Biochemist: The target is a universal stress protein from Trebonia sp., or possibly one domain of it: MSTDMPATGDVHLVVGYDGSPPATRALDAAVRLLHGRTGSIEVVYIAHLPAVDMLSADAIAGVEDSFDEVSRDLQAQVRDQLRGREDRWVFARGDGAVPDVLIATAARLRDTHPGDTVAIMVGSSSQAMHRVVGSVAVSLARHADVPIMIVP

The starting design is a 65-residue minibinder: MKAYRIKIFNKLIDFYNDEDGEKYIIYYDVNGDDDDEEEEEVEDVSEDEIFEYFDKVLELYKKKQ

The predicted pose of the binder on its target:
């Protein structure tokens, strides 16, 4: 067993991002973790299609146009927050439930970067972690195969 | 209260301050509704120490892969 060899390879950090203050703090934490390392940050905006009865193709198209506008605005916010950083980052949109999208993104990065390490970073608006656990955090903890940091 | 949570393998670890300023590290199993939480009162855990701990977590995962 070669467990005493130094680990090599890059670190890829998946950051769930919706422009909220907790998401901004999670992004700052990801930058801090990559300091002095090679790797990347993949910032993921998760878009939810309405689960309600969709009566027309026009209503669906309007929702998609709104997601495109939000995506462009959030990408600009991320660019401003990460201005002057040496770390590489990409911005992506995922569709579906937040934990599912984040887990799928991490799995894709593991598949496309063999030998590298992947972790998930999310912000939490809850400060009472001992007694209150957000549903996204619980689902990530139970279903992800990668390390996770939840940032207050 | 300020509370970082880190998942490593099958464990969750909470680093939190209660309302009186006492600092705790709380360990859970990720699969449990188990009330058997393991709690450790500590004198001080800084943000720098929490980030250093996560750096070690990332290195442990590199070795497992």
């Amino acid at each position: 067993m070669s467990t005493d060899m130094p680990a090599t390879g890059d670190v890829h950090l998946v950051v769930g991002y919706d422009g909220s203050p907790p998401a901004t703090r999670a992004l700052d934490a990801a930058v801090r973790l990559l300091h002095g390392r090679t790797g990347s940050i993949e910032v993921v905006y998760i878009a939810h299609l309405p689960a309600v009865d969709m009566l027309s193709a026009d209503a669906i198209a309007g929702v998609e146009d709104s997601f495109d506008e939000v995506s462009r605005d959030l990408q600009a916010q991320v660019r401003d927050q990460l201005r002057g950083r040496e770390d590489r980052w990409v911005f992506a949109r995922g569709d579906g439930a937040v934990p599912d999208v984040l887990i799928a993104t991490a799995a894709r990065l593991r598949d496309t970067h063999p030998g590298d390490t992947v972790a998930i970073m999310v912000g939490s608006s809850s400060q009472a972690m001992h007694r209150v656990v957000g549903s996204v955090a619980v689902s990530l903890a139970r279903h992800a195969d990668v390390p996770i940091m939840i940032v207050p | 209260m300020k509370a970082y949570r880190i998942k490593i393998f099958n464990k969750l670890i909470d680093f939190y301050n209660d309302e009186d300023g006492e600092k705790y590290i709380i360990y859970y199993d990720v699969n449990g509704d188990d009330d058997d939480e393991e709690e450790e009162e500590v004198e001080d855990v800084s943000e720098d120490e929490i980030f250093e701990y996560f750096d070690k977590v990332l290195e442990l995962y590199k070795k497992k892969q």

Where does it sit?

Structural biologist: All structures and binding outcomes here are computed, not measured. The binder's first strand pairs with the target's strand at Ile148 and Ile150. Its helix covers the target's Leu33, Pro147 and Met149, with acidic side chains reaching Arg32 and Arg37.

Biochemist: The first round is p.Val30Ile + p.Tyr61Trp. The binder's loop residue Val30 hydrogen-bonds through its backbone to the target's Arg142, and helical Tyr61 rests on Val146 and Pro147. Is the change favourable?

Structural biologist: Neutral, by prediction, so the starting design remains the baseline. Ile30 meets the target's Ala141, while Trp61 adds Arg110, Thr117 and a hydrogen bond to the Asp145 backbone. Losses elsewhere, including Glu59's salt bridge to target Arg37, may offset that.

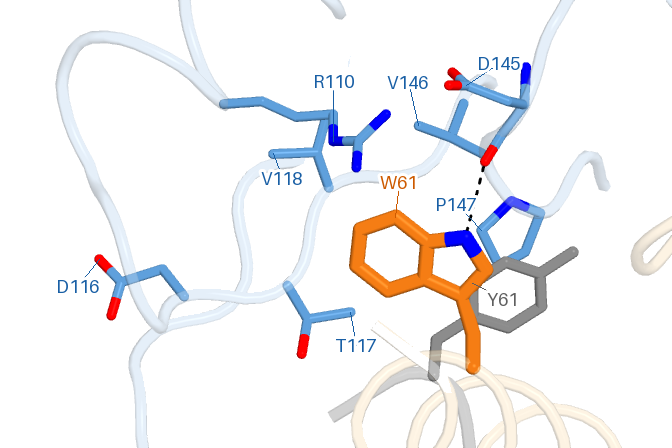
p.Tyr61Trp near target Arg110, Thr117 and Pro147, with the old side chain gray, the new orange and target residues blue. These views use one predicted model apiece and draw its polar contacts as dashes; the text follows the consensus of the predictions, so the two can differ.

Biochemist: Suppose I introduce p.Asp14Glu + p.Tyr61Trp. Asp14, on the second strand, only grazes the target's Met129. What happens to binding?

Structural biologist: Predicted binding increases, and this becomes the baseline. Glu14 reaches the target's His130, Trp61 repeats its broader contacts, and binder Asp34 and Glu37 form salt bridges with Arg131. Since Trp61 brought no gain alongside Ile30, the longer acid may matter, though it isn't tested alone.

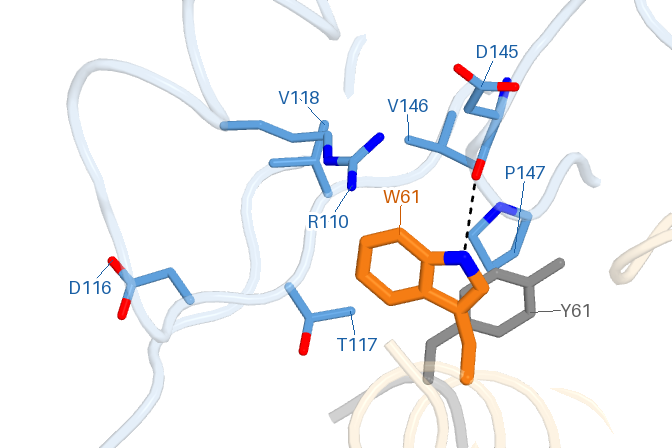
p.Tyr61Trp beside target Arg110, Asp145 and Pro147.

Biochemist: My budget only covers improvements. Does p.Tyr28Phe + p.Phe54Lys qualify? Tyr28, on the third strand, hydrogen-bonds to the target's His130 and touches Arg131; helical Phe54 sits among Leu33, Ala119 and Pro147 to Met149.

Structural biologist: It doesn't; predicted binding falls sharply, and the binder can't be placed reliably. Putting charge into that hydrophobic patch is probably costly, though Tyr28's hydroxyl goes too.

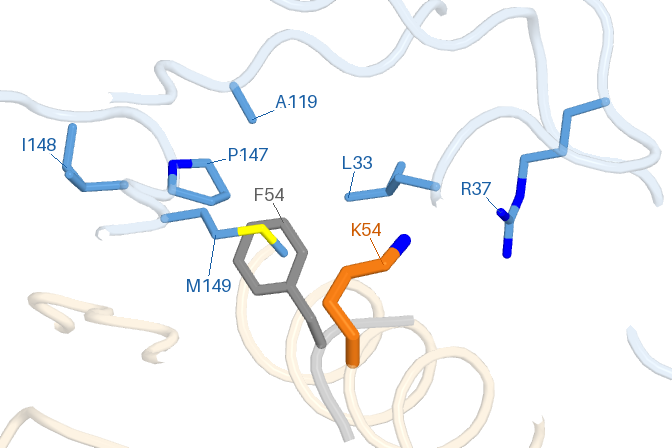
p.Phe54Lys with target Leu33, Ala119 and Met149.

Biochemist: Does p.Arg5Glu + p.Asp55Tyr push affinity up or down? Arg5, on the first strand, hydrogen-bonds to the target's Met129 and Val132 backbones; helical Asp55 pairs with Arg37.

Structural biologist: Neither direction, the prediction suggests. Glu5 keeps the strand pairing with target Ile150 and a bond to Val132. Tyr55 trades the salt bridge for contact with Val11, Leu33 and Arg37. Neither original charge seems essential.

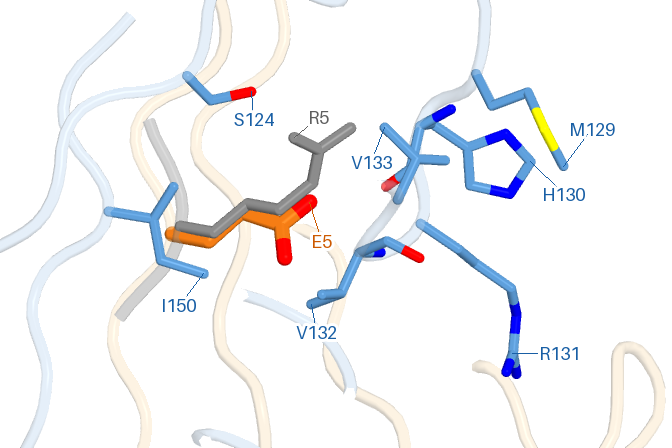
p.Arg5Glu near target Met129, Val132 and Ile150.

Biochemist: Does p.Tyr4Arg + p.Asp48Ala weaken or strengthen the association? Tyr4, on the first strand, covers the target's Met149, Val151 and Pro152, and helical Asp48 pairs with Arg32.

Structural biologist: It weakens it in the model, and the binder shifts. Arg4 finds no lasting partner, and Ala48 hardly reaches target Arg32. Losing both an aromatic contact and a salt bridge probably loosens the original placement.

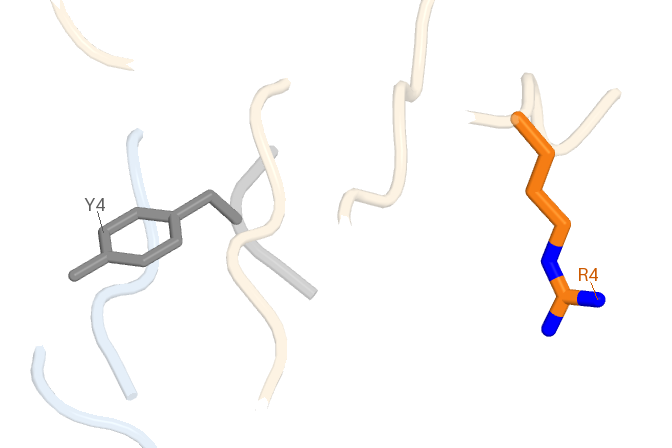
p.Tyr4Arg, with the old binder overlaid on the new pose.

Biochemist: Is p.Glu14Gln + p.Phe51His favourable? Glu14 touches the target's His130, and helical Phe51 lies against Ala29, Arg32, Leu33 and Met149.

Structural biologist: No, it's predicted to be strongly unfavourable. Gln14 only skims the target's loop at His130, and His51 loses Leu33. A smaller, polar ring likely suits this greasy spot poorly, but either substitution could contribute.

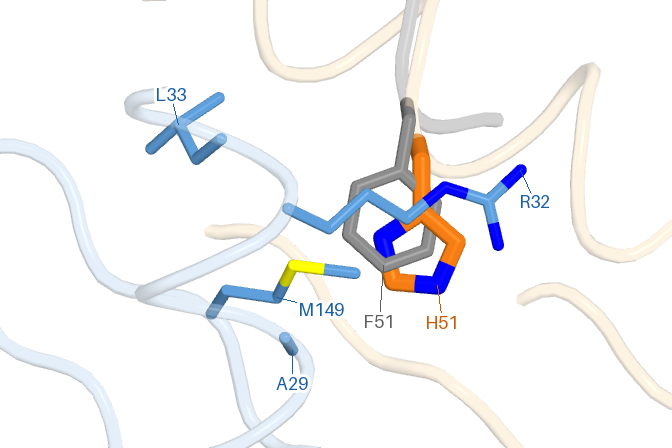
p.Phe51His among target Ala29, Arg32, Leu33 and Met149.

Biochemist: What happens with p.Asp55Tyr + p.Lys62Arg? Asp55 pairs with the target's Arg37, while Lys62, late in the helix, brushes Thr8, Gly9, Gly115 and Thr117.

Structural biologist: Predicted binding stays put. Tyr55 lies against the target's Leu33 and Arg37, and Arg62 hydrogen-bonds to the backbones of Pro6, Ala7 and Gly115. Such peripheral bonds may gain little over bonds to water.

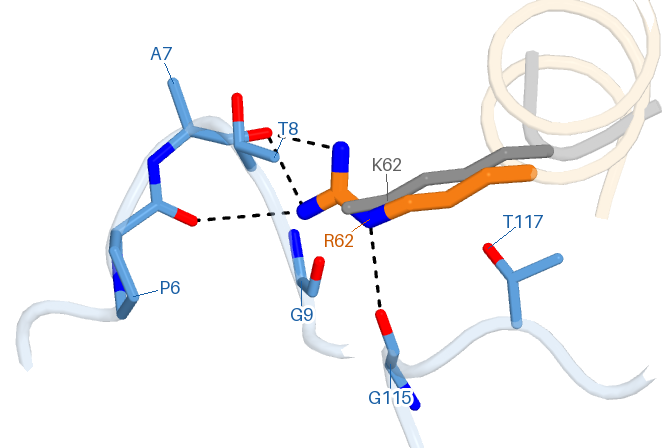
p.Lys62Arg near target Pro6, Ala7 and Gly115.

Biochemist: Does p.Lys7Glu + p.Phe51Tyr earn a place in my budget? Lys7, on the first strand, touches the target's Ala141 and Ile148 and hydrogen-bonds to the Ala144 backbone. Phe51 occupies the patch around Leu33.

Structural biologist: It doesn't; computed binding drops steeply. Glu7 keeps the strand pairing but loses the bond to target Ala144, plausibly because a carboxylate can't donate to a carbonyl. Tyr51 keeps the same neighbours, although its hydroxyl may be awkward to bury.

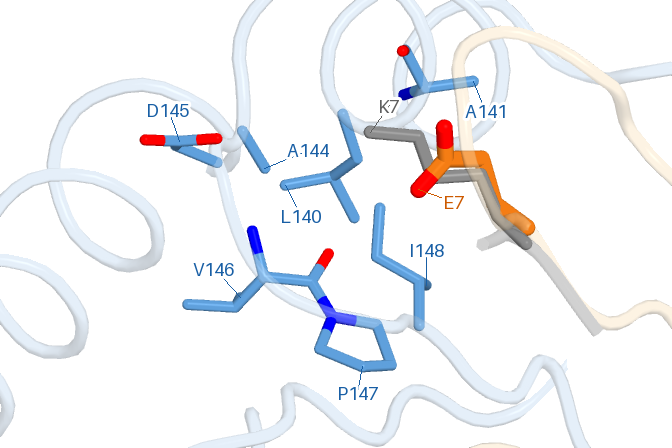
p.Lys7Glu beside target Ala141, Ala144 and Ile148.

Biochemist: Which way does p.Arg5Met + p.Phe54Leu move affinity? Arg5 bonds to the target's loop at Met129 and Val132, and Phe54 spans the patch from Leu33 to Met149.

Structural biologist: Far down, according to the prediction. Met5 loses those loop bonds, and Leu54 retains only target Met149. Hydrophobicity alone seems insufficient at 54, where the ring's reach probably matters.

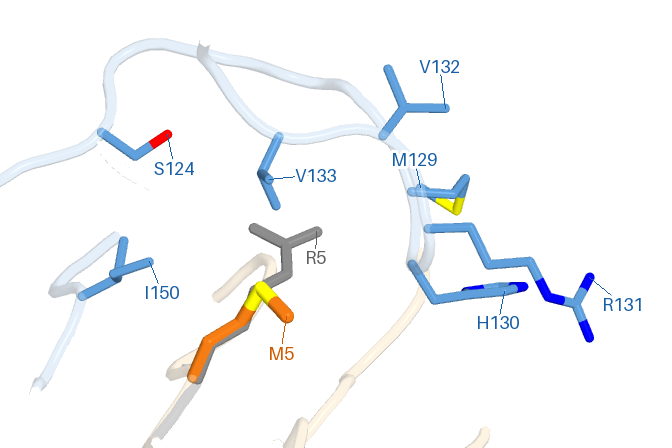
p.Arg5Met near target Met129, Val133 and Ile150.

Biochemist: And does p.Arg5Met + p.Gln65Arg weaken or strengthen it? The binder's terminal Gln65 just grazes the target's Arg110.

Structural biologist: It weakens the modelled association, though less severely. Met5 touches the target's Val132 and Ile150 without bonding to the loop, and Arg65 holds no contact. That's compatible with a cost from Met5, plus further damage from Leu54 last round, but neither is isolated.

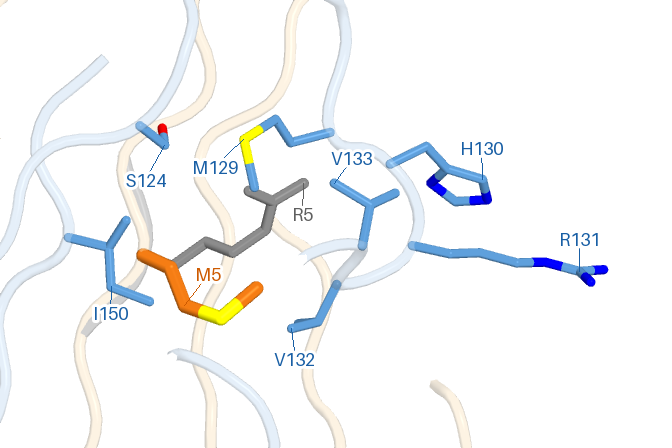
p.Arg5Met beside target Val132 and Ile150.

Biochemist: Would p.Ile6Phe + p.Asp55Glu be favourable? Ile6, on the first strand, touches the target's Met149, and Asp55 has its salt bridge to Arg37.

Structural biologist: No, unfavourable in the prediction. Phe6 still meets target Met149, while Glu55 touches Arg37 without the salt bridge. Tyr55 gave up that bridge harmlessly, so crowding by Phe6 is possible, but the contacts don't settle it.

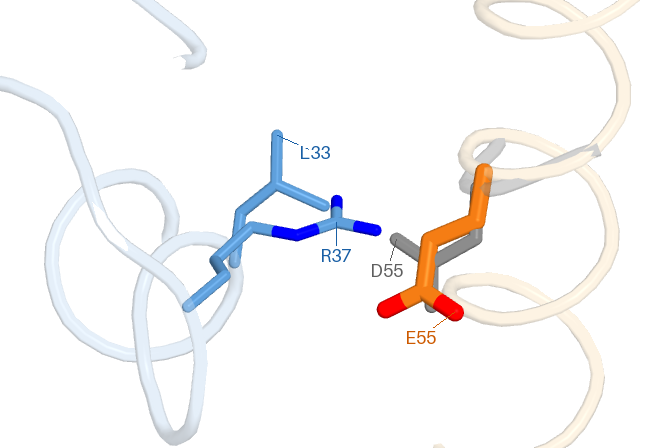
p.Asp55Glu with target Leu33 and Arg37.

Biochemist: Say I introduce p.Ala3Lys + p.Arg5Tyr. Ala3, on the first strand, skims the target's Ala128, Ile150 and Pro152, while Arg5 bonds to the neighbouring loop. What happens?

Structural biologist: Binding is expected to stay level. Lys3 remains marginal, and Tyr5 keeps the pairing and contact with target Ile150 but no loop bonds. Those bonds therefore look dispensable here, and can't fully explain the methionine results.

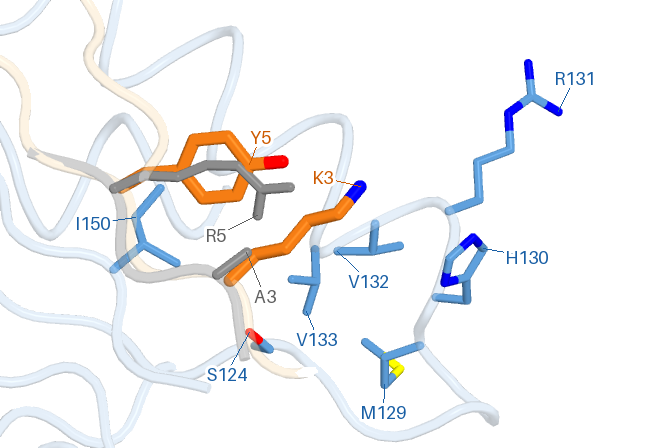
p.Ala3Lys + p.Arg5Tyr near target Met129, Val133 and Ile150.

Biochemist: Does p.Glu47Lys + p.Leu58Thr qualify as an improvement? Both are in the helix, where Glu47 pairs with the target's Arg32 and Leu58 touches Thr117 and Pro147.

Structural biologist: It doesn't; predicted binding goes down a long way. Lys47 puts positive charge beside target Arg32, probably turning attraction into repulsion. Thr58 keeps its partners with less nonpolar surface, and nearby Trp61 loses Arg110 and Thr117.

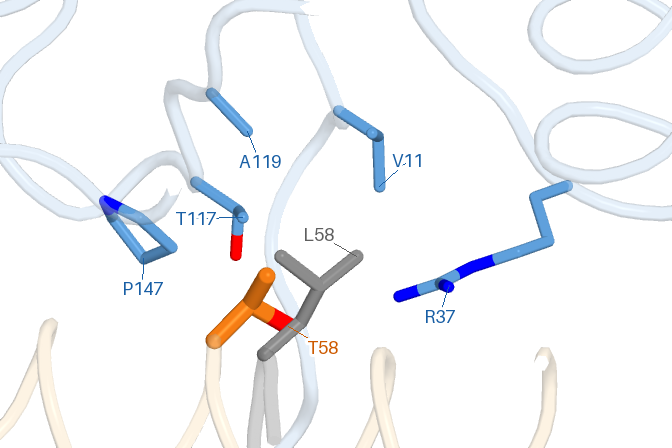
p.Leu58Thr beside target Thr117 and Pro147.

Biochemist: What's your view of p.Asp34Glu + p.Phe51Ser, up or down? Asp34, in a binder loop, pairs with the target's Arg131, and Phe51 covers Ala29, Arg32, Leu33 and Met149.

Structural biologist: Sharply down in the model, with no trustworthy placement of the binder. Glu34 preserves the charge, so I suspect tiny, polar Ser51 leaves the hydrophobic patch uncovered.

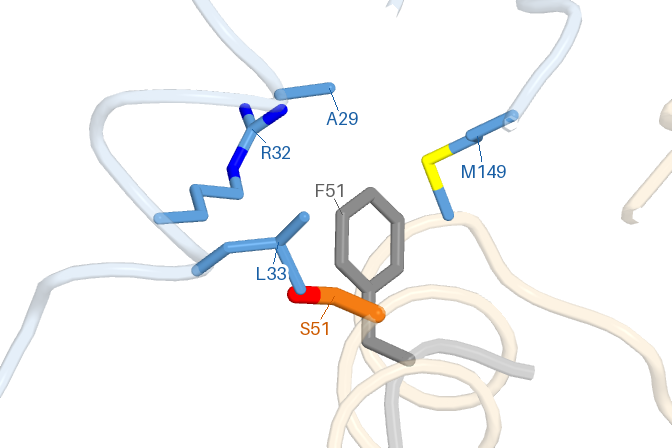
p.Phe51Ser with target Ala29, Leu33 and Met149.

Biochemist: Does p.Met1Gln + p.Tyr16Thr weaken or strengthen the association? The binder's Met1 touches the target's Met129, and Tyr16, on the second strand, rests against His130.

Structural biologist: It's predicted to do neither, so the baseline stands. Both new residues lack lasting contacts, and the binder shifts, with its Tyr24 replacing Tyr4 against target Met149 and Val151. That rearrangement may compensate.

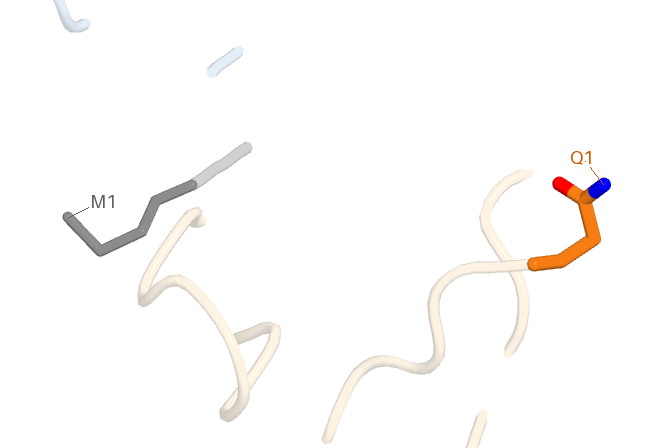
p.Met1Gln, with the old binder superimposed on the new pose.

Biochemist: Is p.Arg5Tyr + p.Asp55Leu a favourable change? It replaces Arg5, with its bonds to the target's loop, and Asp55, the partner of Arg37.

Structural biologist: Yes, favourable by prediction, and it becomes the baseline. Tyr5 contacts the target's Val133 and Ile150 and bonds to the Met129 backbone. Leu55 meets Leu33 and Arg37, and Leu58 gains Val11. Since Tyr5 was neutral alongside Lys3, I suspect Leu55 helps by extending the hydrophobic face, perhaps fitting better than tyrosine there.

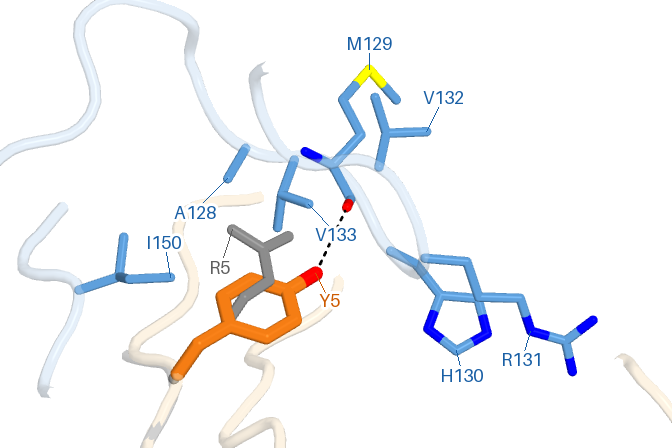
p.Arg5Tyr beside target Met129, Val133 and Ile150.

Biochemist: What if I introduce p.Lys2Phe + p.Leu60Glu? Lys2, on the first strand, touches the target's Gln127 and Pro152; helical Leu60 has no regular partner.

Structural biologist: Predicted binding increases, giving a new baseline. Phe2 lies against target Pro152, and aromatic rings often stack well on proline. Glu60 stays clear of the target and may suit solvent better than leucine. Their contributions can't be separated.

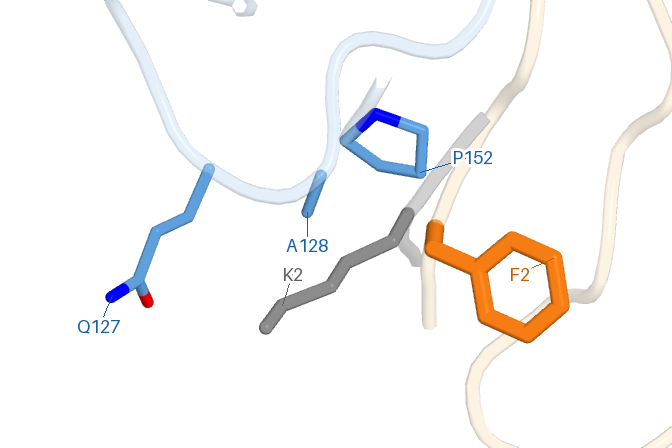
p.Lys2Phe near target Gln127, Ala128 and Pro152.

Biochemist: Is p.Ile26Asp + p.Tyr27Pro worth my budget? On the third strand, Ile26 only brushes the target's His130, and Tyr27 makes no consistent contact.

Structural biologist: It isn't; modelled binding falls heavily. Neither replacement engages the target, and binder Glu14 and Tyr16 lose their hold on His130. Proline and aspartate are poor strand formers, so they probably disturb the supporting sheet.

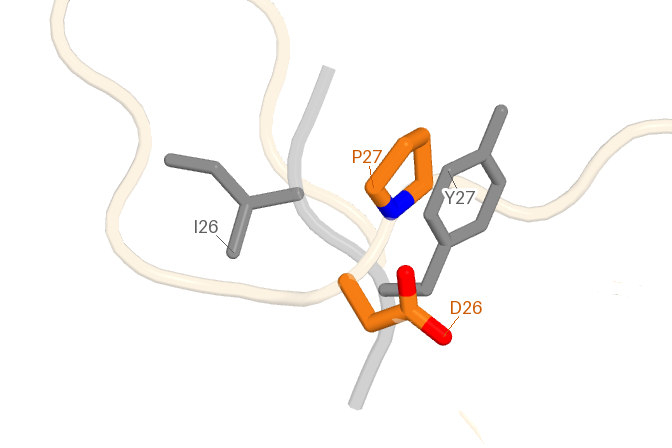
p.Ile26Asp + p.Tyr27Pro, with the old binder laid over the new pose.

Biochemist: Does p.Met1Ile + p.Val57Phe push affinity up or down? Met1 now touches the target's Ala128, and helical Val57 rests on Pro147.

Structural biologist: Down substantially, as computed. Ile1 hardly reaches the target, Phe57 loses Pro147, and Trp61 loses its bond to the Asp145 backbone. The ring may be too bulky for valine's place.

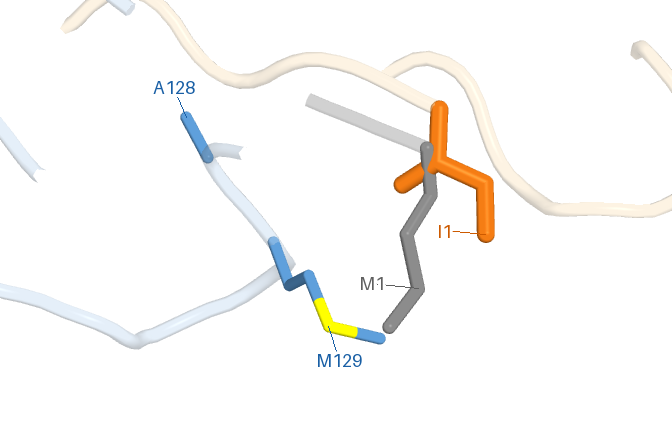
p.Met1Ile beside target Ala128 and Met129.

Biochemist: Which design is best overall?

Structural biologist: The one carrying p.Lys2Phe + p.Arg5Tyr + p.Asp14Glu + p.Asp55Leu + p.Leu60Glu + p.Tyr61Trp. It's predicted to bind far better than the start, with a confidently modelled interface: MFAYYIKIFNKLIEFYNDEDGEKYIIYYDVNGDDDDEEEEEVEDVSEDEIFEYFLKVLEEWKKKQ

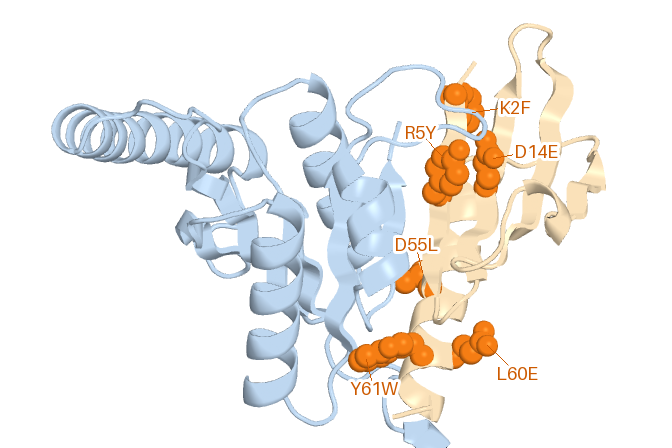
The final complex, with the target pale blue, the binder pale orange and substituted side chains as orange spheres.

Biochemist: So what does this target want from a binder?

Structural biologist: Substitutions came in pairs, so individual preferences are inferred. The predictions favour a strand paired with the target's Ile148 and Ile150, carrying aromatics at binder positions 2, 4 and 5 and a lysine at 7 to reach the Ala144 backbone.

On the helix, they favour phenylalanines at 51 and 54 over the target's Leu33 and Met149, leucines at 55 and 58, a compact valine at 57, and tryptophan at 61 between Arg110 and Pro147. Around the edges, binder acids at 47 and 48 complement target Arg32, while Glu14, Glu37 and Glu39 engage His130 and Arg131.

They argue against polar or smaller residues at 51 and 54, positive charge facing target Arg32, an acid at 7, extra bulk at 57, and strand breakers in the binder's sheet, even where it doesn't touch the target.